A helical minibinder against ribosome-binding factor A

The starting design is a 63-residue hairpin of two helices, lying across a helix and the neighbouring sheet of bacterial ribosome-binding factor A.

Target: MVTGGGKRATRVAELLREQIALILLHKSHDPRLKGLTVTGVEMSPDLKQARVFYLLREGADGEQVRTALKKALGFIKQELAREHLLRVMPEFFFLPDTGLDKAARLEELLHSLEVPESEKEPKG

Starting binder: QKRKISKKQAKILKEAIKLLKEIEEEIEERVKRFGPTDITSKLYRLYLRLKKRIKRIEERLSQ

Folding the sequences together gives this model.
């Protein structure tokens, strides 16, 4: 029965998501990371790898954000270590949440097809 | 009786179908690389909802 292993990775992932989001919001001063949303973390079962998914703020440059995250990785690890949450610091991979971004764009397109032009109103 | 889809609606629908396929491909790649995860499962459920919406729109506009 695998009740402990999968549940532990899920709990650690949620904790990392919350802590990384707080670190970026309150302790990072890099303007390239302003408005970044951490949408989720996936942990490997052995807890050695963490995949951190993020969404850019509107108008942000994805390459600049990727570079800023690489530069900030050491700082993020230092702040996570201060929280004493992990026995072993995982290897971090920051990945844009492109699927969620595409889904949001698709929702906009479908909404325009579902709302007739004659029924469009400003705010209600 | 039949309904006509406008040129603008047809273009938007074509773009929507293209995006749905791109989301599907990303889900497949994520599962291949990372295995099934909670985040990918959430995206898959959203994909299924969007697919159903496209199907309903196609039926409405083609009927």
């Amino acid at each position: 029965m695998v009740t402990g292993g999968g549940k532990r990775a899920t709990r650690v992932a949620e904790l990392l998501r919350e802590q990384i989001a707080l670190i970026l919001l309150h302790k990072s001063h890099d303007p390239r990371l302003k408005g970044l949303t951490v949408t989720g973390v996936e942990m490997s079962p052995d807890l050695k790898q963490a995949r951190v998914f993020y969404l850019l703020r509107e108008g942000a440059d994805g390459e600049q954000v990727r570079t800023a995250l690489k530069k900030a990785l050491g700082f993020i690890k230092q702040e996570l270590a201060r929280e004493h949450l992990l026995r072993v610091m995982p290897e971090f991979f920051f990945l844009p949440d492109t699927g969620l971004d595409k889904a949001a764009r698709l929702e906009e397109l479908l909404h325009s097809l579902e709302v007739p032009e004659s029924e469009k109103e400003p705010k209600g | 009786q039949k309904r006509k889809i406008s040129k603008k609606q047809a273009k938007i629908l074509k773009e929507a179908i293209k995006l749905l396929k791109e989301i599907e491909e990303e889900i497949e790649e994520r599962v291949k690389r990372f295995g099934p995860t909670d985040i990918t499962s959430k995206l898959y459920r959203l994909y299924l909802r969007l697919k159903k919406r496209i199907k309903r729109i196609e039926e409405r506009l083609s009927q």

Binder Ile12, Leu19, Ile23, Leu50, Ile54 and Ile57 cover a largely hydrophobic stretch of target helix, from Lys102 to Leu113. Binder Glu26 and Arg30 make polar contacts near that helix's start, while Phe34, Thr37 and Ile39, around the turn, meet the target's sheet. All structures are computed, and the binding changes are a model's predictions rather than measurements. Each variant is compared with the template, the best design so far.

What p.Leu46Ile + p.Arg60Glu produces is essentially unaltered predicted binding. Binder Leu46 rests on target Ala103, which isoleucine only grazes, and position 60 gives up a marginal contact with target Leu113 and Glu114. Neither contact seems critical, and the template stays.

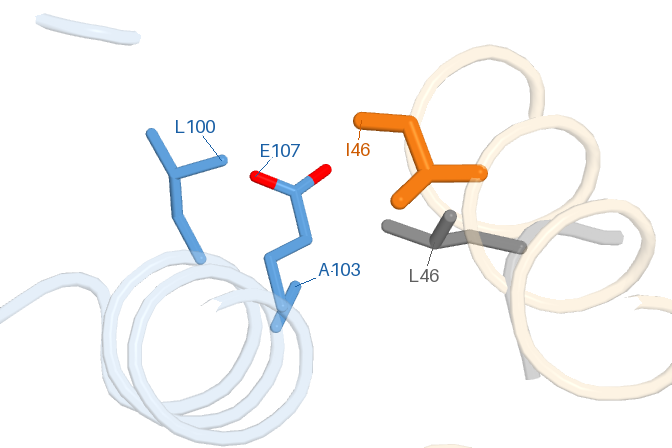
Binder p.Leu46Ile beside target Leu100, Ala103 and Glu107, with the old side chain gray, the new one orange and target residues blue. Each close-up shows one of several predicted models, with close polar atoms joined by dashes; only those that persist from model to model count as bonds in the text.

In the p.Phe34Met + p.Ile39Ala variant, modelled binding is about as strong as in the template. Position 34 moves from target Arg51 to Glu42, Met43 and Ser44, while alanine abandons Ile39's packing on the sheet. Gain and loss may cancel; neither mutation is kept.

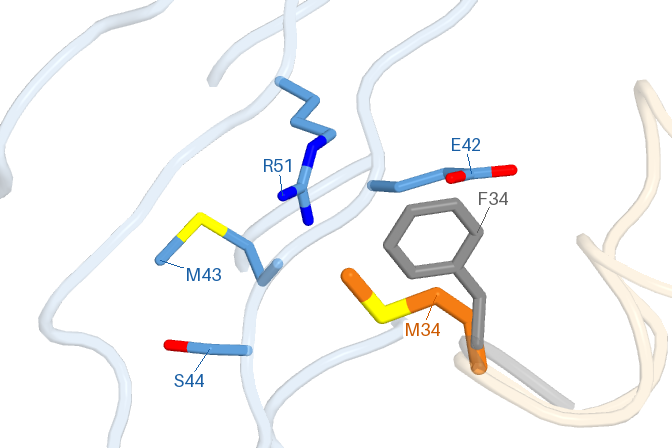
Binder p.Phe34Met with target Glu42, Met43, Ser44 and Arg51, the old binder overlaid on the new pose.

If p.Glu26Lys + p.Arg30Leu + p.Phe34Tyr is introduced, binding is predicted to weaken. Binder Glu26 had hydrogen-bonded to target Thr98 and the Gly99 backbone and paired with Lys102. Lysine instead pairs with target Asp97, Arg30's former partner. The pose shifts, and Tyr34's hydrogen bond to the target Val41 backbone apparently cannot compensate.

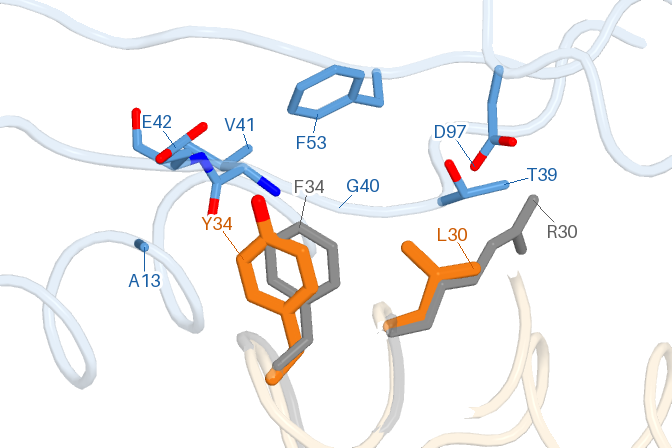
Binder p.Phe34Tyr and p.Arg30Leu near target Thr39, Gly40, Val41 and Asp97, the old binder overlaid on the new pose.

Carrying p.Ala16Leu + p.Ile54Val, the binder is about unchanged in predicted binding. Leu16 extends beyond target Leu109 to Leu106 and Leu110, while the shorter Val54 lets go of Leu106. One helix may gain what the other loses, and the template stands.

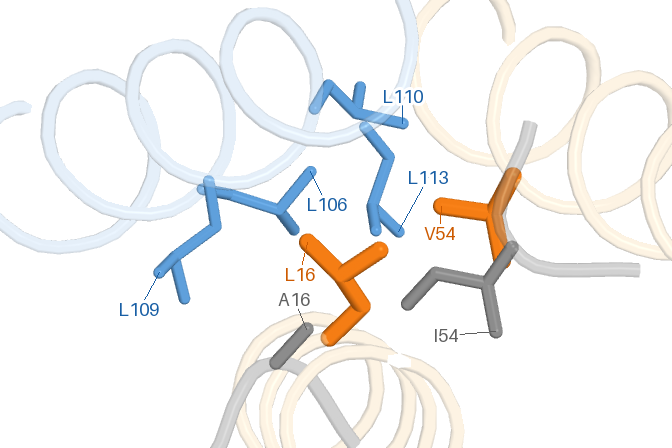
Binder p.Ala16Leu and p.Ile54Val against target Leu106, Leu109, Leu110 and Leu113.

The predicted result of p.Gln9Met + p.Asp38Gln is little change in binding. Methionine lies on target Leu113 as glutamine did, and binder Asp38 had only brushed target Thr10. These look like peripheral positions, and both mutations are dropped.

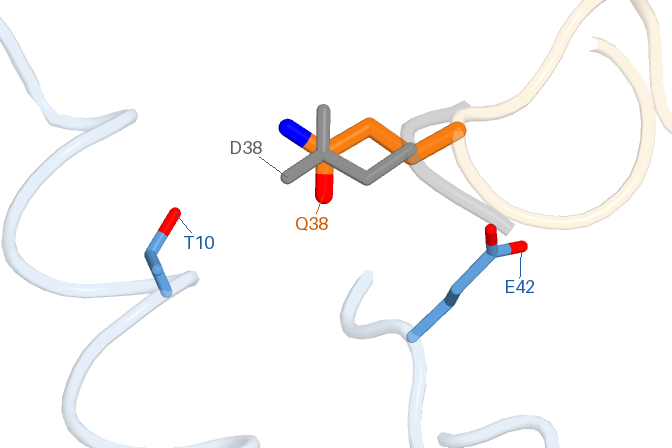
Binder p.Asp38Gln near target Thr10 and Glu42.

In the p.Ile12Leu + p.Glu26Lys + p.Arg53Glu variant, computed binding is weaker. Leu12 keeps target Leu113 but loses Leu109. Lys26 forfeits the hydrogen bonds and the bridge to target Lys102, and Glu53 loses the bridge to target Glu114, although binder Arg56 steps in. Reversing two well-matched charges is the likely cost.

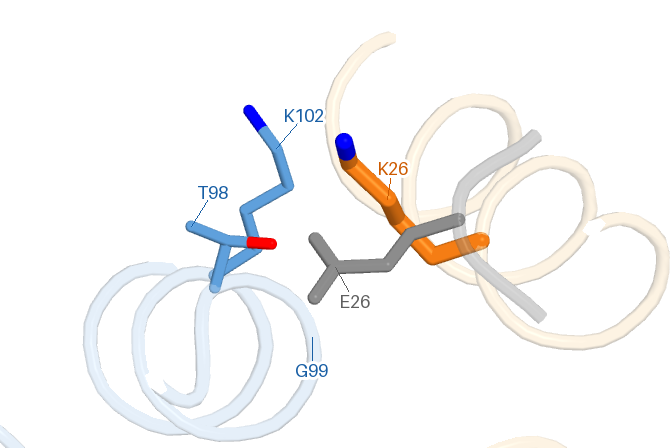
Binder p.Glu26Lys beside target Thr98, Gly99 and Lys102.

With p.Phe34Met + p.Ile39Ser, binding is expected to stay about the same, so the template remains. Met34 again settles on target Glu42, Met43 and Ser44, while serine hardly reaches the sheet. Binder Ile39 thus seems dispensable, at least alongside Met34.

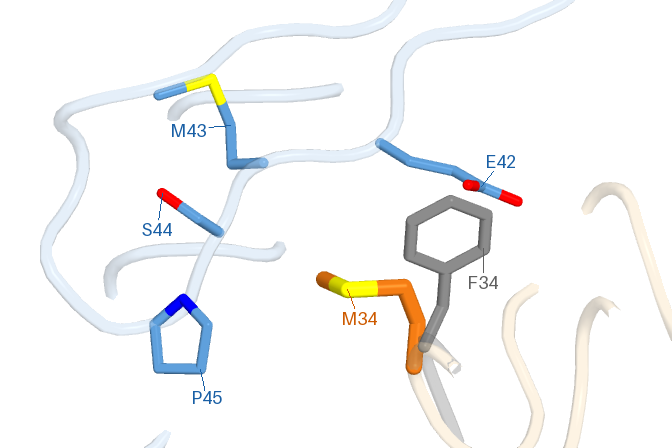
Binder p.Phe34Met with target Glu42, Met43, Ser44 and Pro45, the old binder overlaid on the new pose.

Carrying p.Leu13Val + p.Arg60Lys, the binder is level with the template in modelled binding. Valine retreats from target Leu113, and Lys60 only skims target Glu117. This end of the interface appears tolerant, but neither mutation is retained.

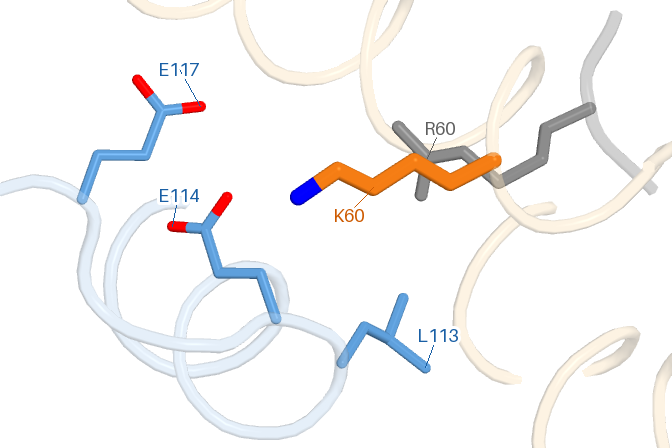
Binder p.Arg60Lys near target Leu113, Glu114 and Glu117.

What p.Glu25Ala + p.Thr40Ser produces is tighter predicted binding, and this becomes the template. Their own contacts do not explain it: position 25 has no steady partner, and position 40 grazes target Glu42 either way. The effect may be indirect, since binder Arg30 gains a salt bridge to target Glu42, a backbone hydrogen bond with Arg51 and packing on Phe53.

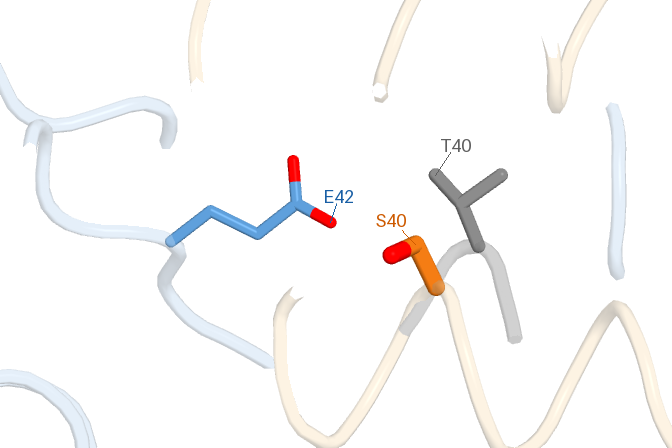
Binder p.Thr40Ser beside target Glu42.

In the p.Ala16Asn + p.Thr37Ala + p.Ile54Met variant, predicted binding is far weaker. Asn16 puts an amide against target Leu106 and Leu109, where it probably sheds water without finding replacement hydrogen bonds. Ala37 loses threonine's hydrogen bond to target Glu42, and Met54 loses target Leu106. Any of these could contribute.

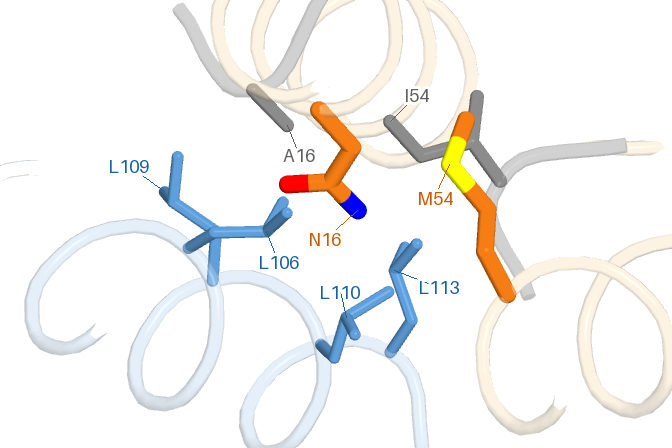
Binder p.Ala16Asn and p.Ile54Met against target Leu106, Leu109, Leu110 and Leu113.

If p.Arg30His + p.Ser40Lys is introduced, modelled binding weakens. Binder Arg30 had bridged target Glu42 and Asp97 and leaned on Phe53; histidine, shorter and mostly neutral, holds none of them. Lys40 only brushes target Asp97, seemingly a poor substitute.

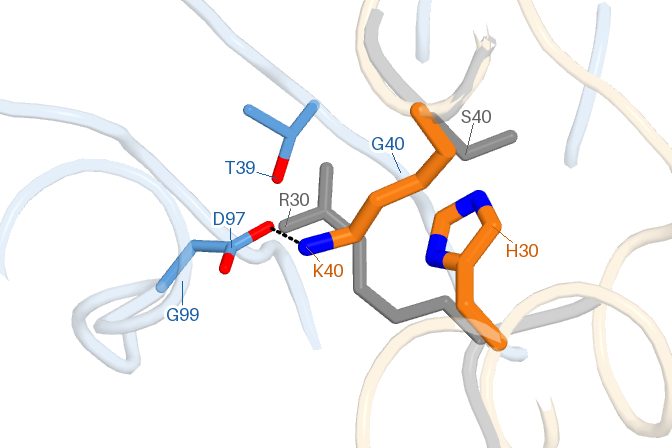
Binder p.Arg30His and p.Ser40Lys near target Thr39, Gly40, Asp97 and Gly99, the old binder overlaid on the new pose.

Carrying p.Ala16Met + p.Ile17Tyr + p.Lys42Arg, the binder improves in predicted binding, and all three mutations enter the template. Where alanine reached only target Leu109, the long, flexible methionine also meets Leu106, Leu110 and Leu113. Positions 17 and 42 make no steady target contact before or after, so Met16 is the plausible cause, though it is not tested alone.

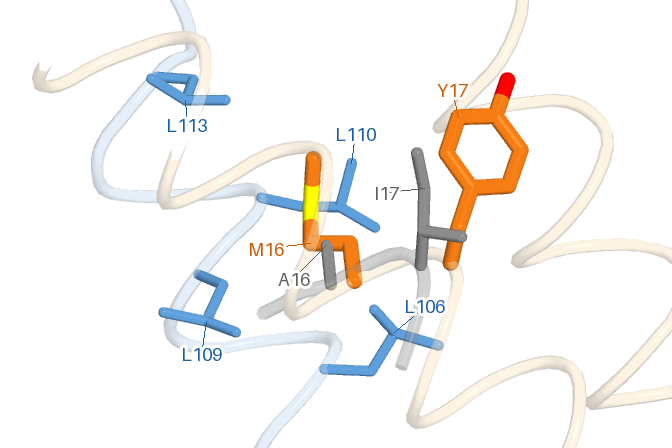
Binder p.Ala16Met and p.Ile17Tyr with target Leu106, Leu109, Leu110 and Leu113.

The computed effect of p.Glu29Pro + p.Ile57Val is weaker binding. In this template binder Glu29 pairs with target Arg51; proline removes that bridge and may strain the helix. Val57 keeps target Leu113 and Glu114 and adds Leu110, so position 29 is the likelier cause.

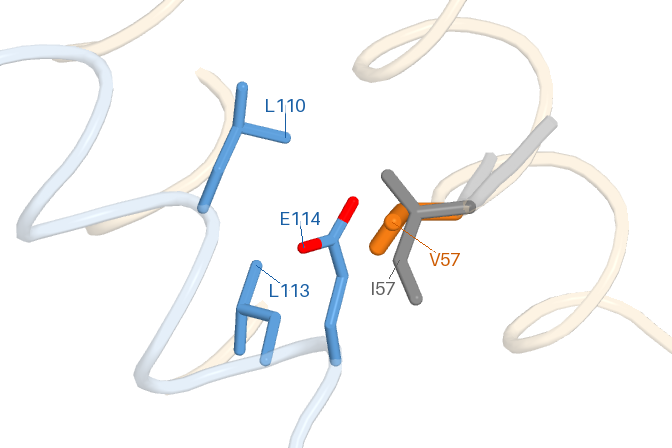
Binder p.Ile57Val against target Leu110, Leu113 and Glu114.

In the p.Glu29Tyr + p.Phe34Leu variant, modelled binding is far weaker. The bridge to target Arg51 goes again. Binder Phe34 by now spreads over target Glu42, Met43, Ser44, Gln49 and Arg51, whereas leucine keeps only Glu42. Together they seem to loosen the hold on the sheet.

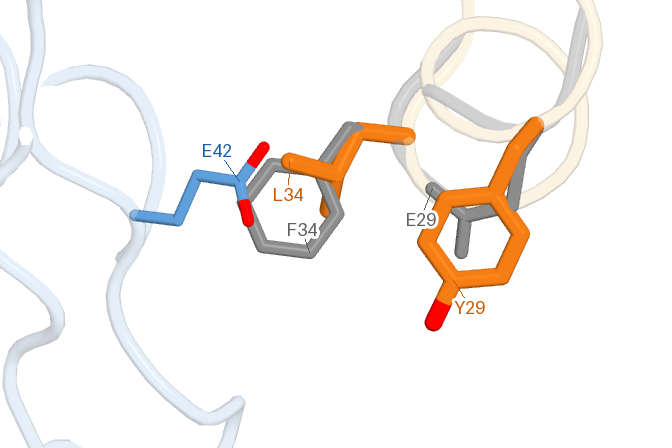
Binder p.Phe34Leu and p.Glu29Tyr with target Glu42, the old binder overlaid on the new pose.

With p.Arg30Leu + p.Phe34Trp, binding is predicted to weaken. Leu30 loses arginine's contacts with target Asp97 and Phe53, and tryptophan retains only target Arg51 from phenylalanine's footprint. A larger ring here does not bring broader packing.

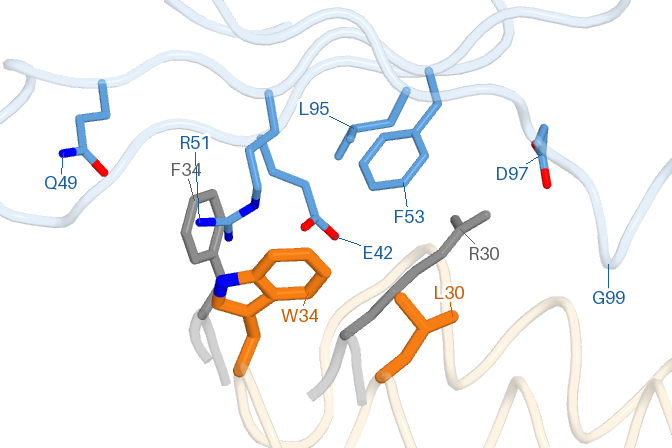
Binder p.Phe34Trp and p.Arg30Leu near target Glu42, Gln49, Arg51, Phe53 and Asp97.

Carrying p.Arg33Glu + p.Thr37His, the binder is improved in computed binding and becomes the template. Binder Arg33 sat close to the like-charged target Arg51; glutamate makes that a salt bridge. His37 trades threonine's hydrogen bond to target Glu42 for one to the Met43 backbone, and packs against Thr10, Glu42 and Met43. Both changes plausibly help. Binder Arg30 meanwhile switches from target Asp97 to Glu42.

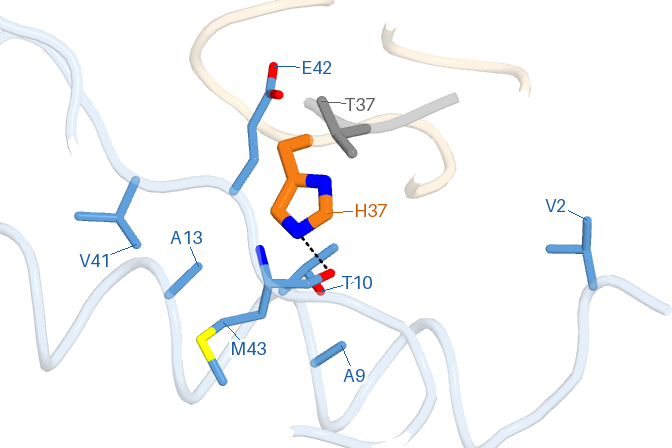
Binder p.Thr37His among target Thr10, Val41, Glu42 and Met43.

What p.Ile23Gly + p.Leu43Gln + p.Leu50Thr produces is far weaker predicted binding, with no reliable placement on the target. The original side chains covered target Gly99, Lys102, Ala103, Leu106 and Glu107. Smaller or polar replacements probably strip the hydrophobic centre, and glycine may destabilise the helix, but new contacts cannot be trusted.

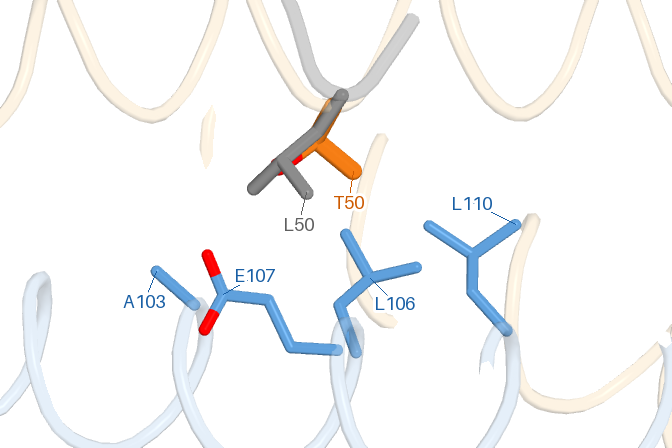
Binder p.Leu50Thr with target Ala103, Leu106, Glu107 and Leu110, the variant overlaid on the earlier design's pose.

In the p.Glu33Ala + p.Asp38Pro + p.Leu43Trp variant, predicted binding is much weaker. Ala33 gives up the bridge to target Arg51, and Pro38 makes no steady contact. Trp43 spreads from target Gly99 to Asp97 and Leu100, but binder Ile39 loses target Thr39 and Phe53, suggesting that the bulk or the proline disturbs the turn.

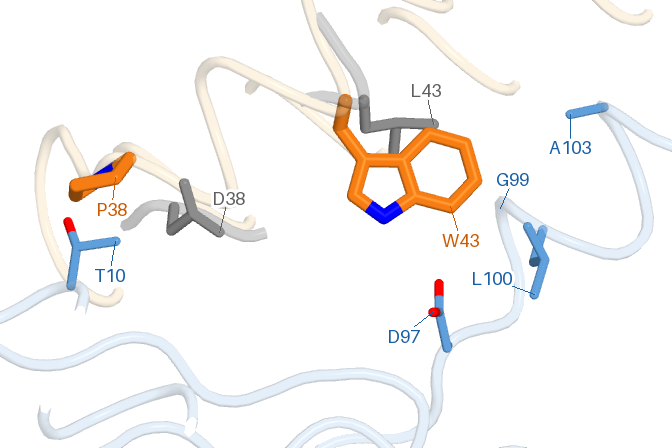
Binder p.Leu43Trp and p.Asp38Pro near target Thr10, Asp97, Gly99 and Leu100, the old binder overlaid on the new pose.

If p.Glu26Thr + p.His37Lys is introduced, modelled binding falls sharply. Thr26 is uncharged and short, losing the links to target Thr98, Gly99 and Lys102. Lys37 keeps none of histidine's contacts, and binder Ile39 loses much of its packing. Two polar anchors appear to go at once.

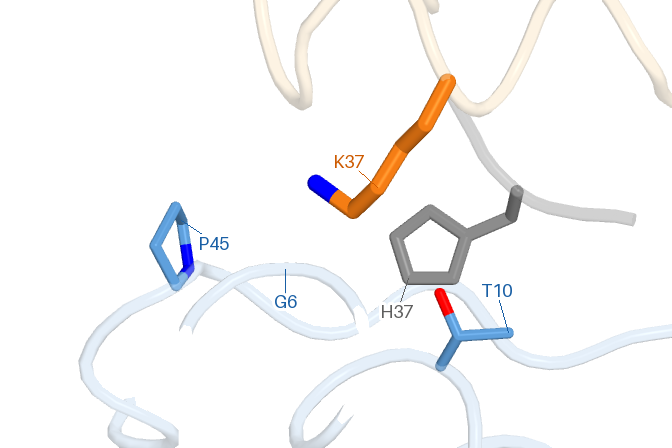
Binder p.His37Lys near target Gly6, Thr10 and Pro45, the old binder overlaid on the new pose.

The best design therefore carries p.Ala16Met + p.Ile17Tyr + p.Glu25Ala + p.Arg33Glu + p.Thr37His + p.Thr40Ser + p.Lys42Arg. Its interface is confidently modelled, and its predicted binding is far better than the starting design's.

Final binder: QKRKISKKQAKILKEMYKLLKEIEAEIEERVKEFGPHDISSRLYRLYLRLKKRIKRIEERLSQ

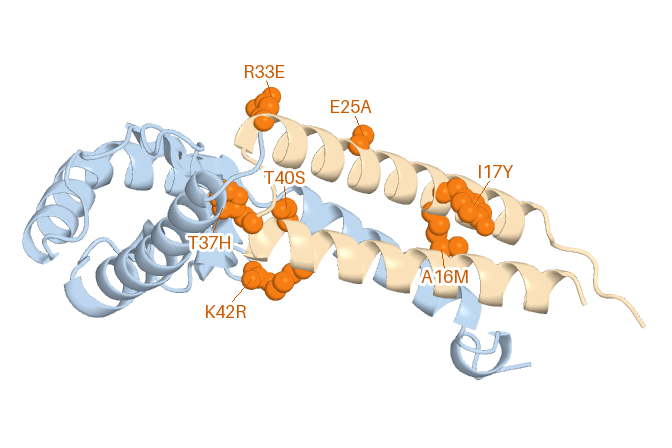
The final complex, target pale blue and binder pale orange, with side chains that differ from the start as orange spheres.

Since every variant combines mutations, preferences at single positions remain inferences. Along the target helix, the predictions favor hydrophobic cover from Ala103 to Leu113: binder Leu19, Ile23, Leu50 and Ile54, with methionine at 16 reaching into the target's leucines. They also favor glutamate at binder 26 for target Thr98, Gly99 and Lys102, and arginine at 30 near target Glu42 and Asp97; every variant replacing either fares worse.

At the sheet, the predictions favor acidic residues at binder 29 and 33 near target Arg51, phenylalanine at 34 (methionine is tolerated in the starting design), and histidine at 37 against the target's Met43 backbone. Binder positions 9, 13, 46 and 60 seem forgiving of the changes tried. The changes to avoid are small or polar replacements in the hydrophobic centre, reversal of paired charges, and probably proline or added bulk near the turn.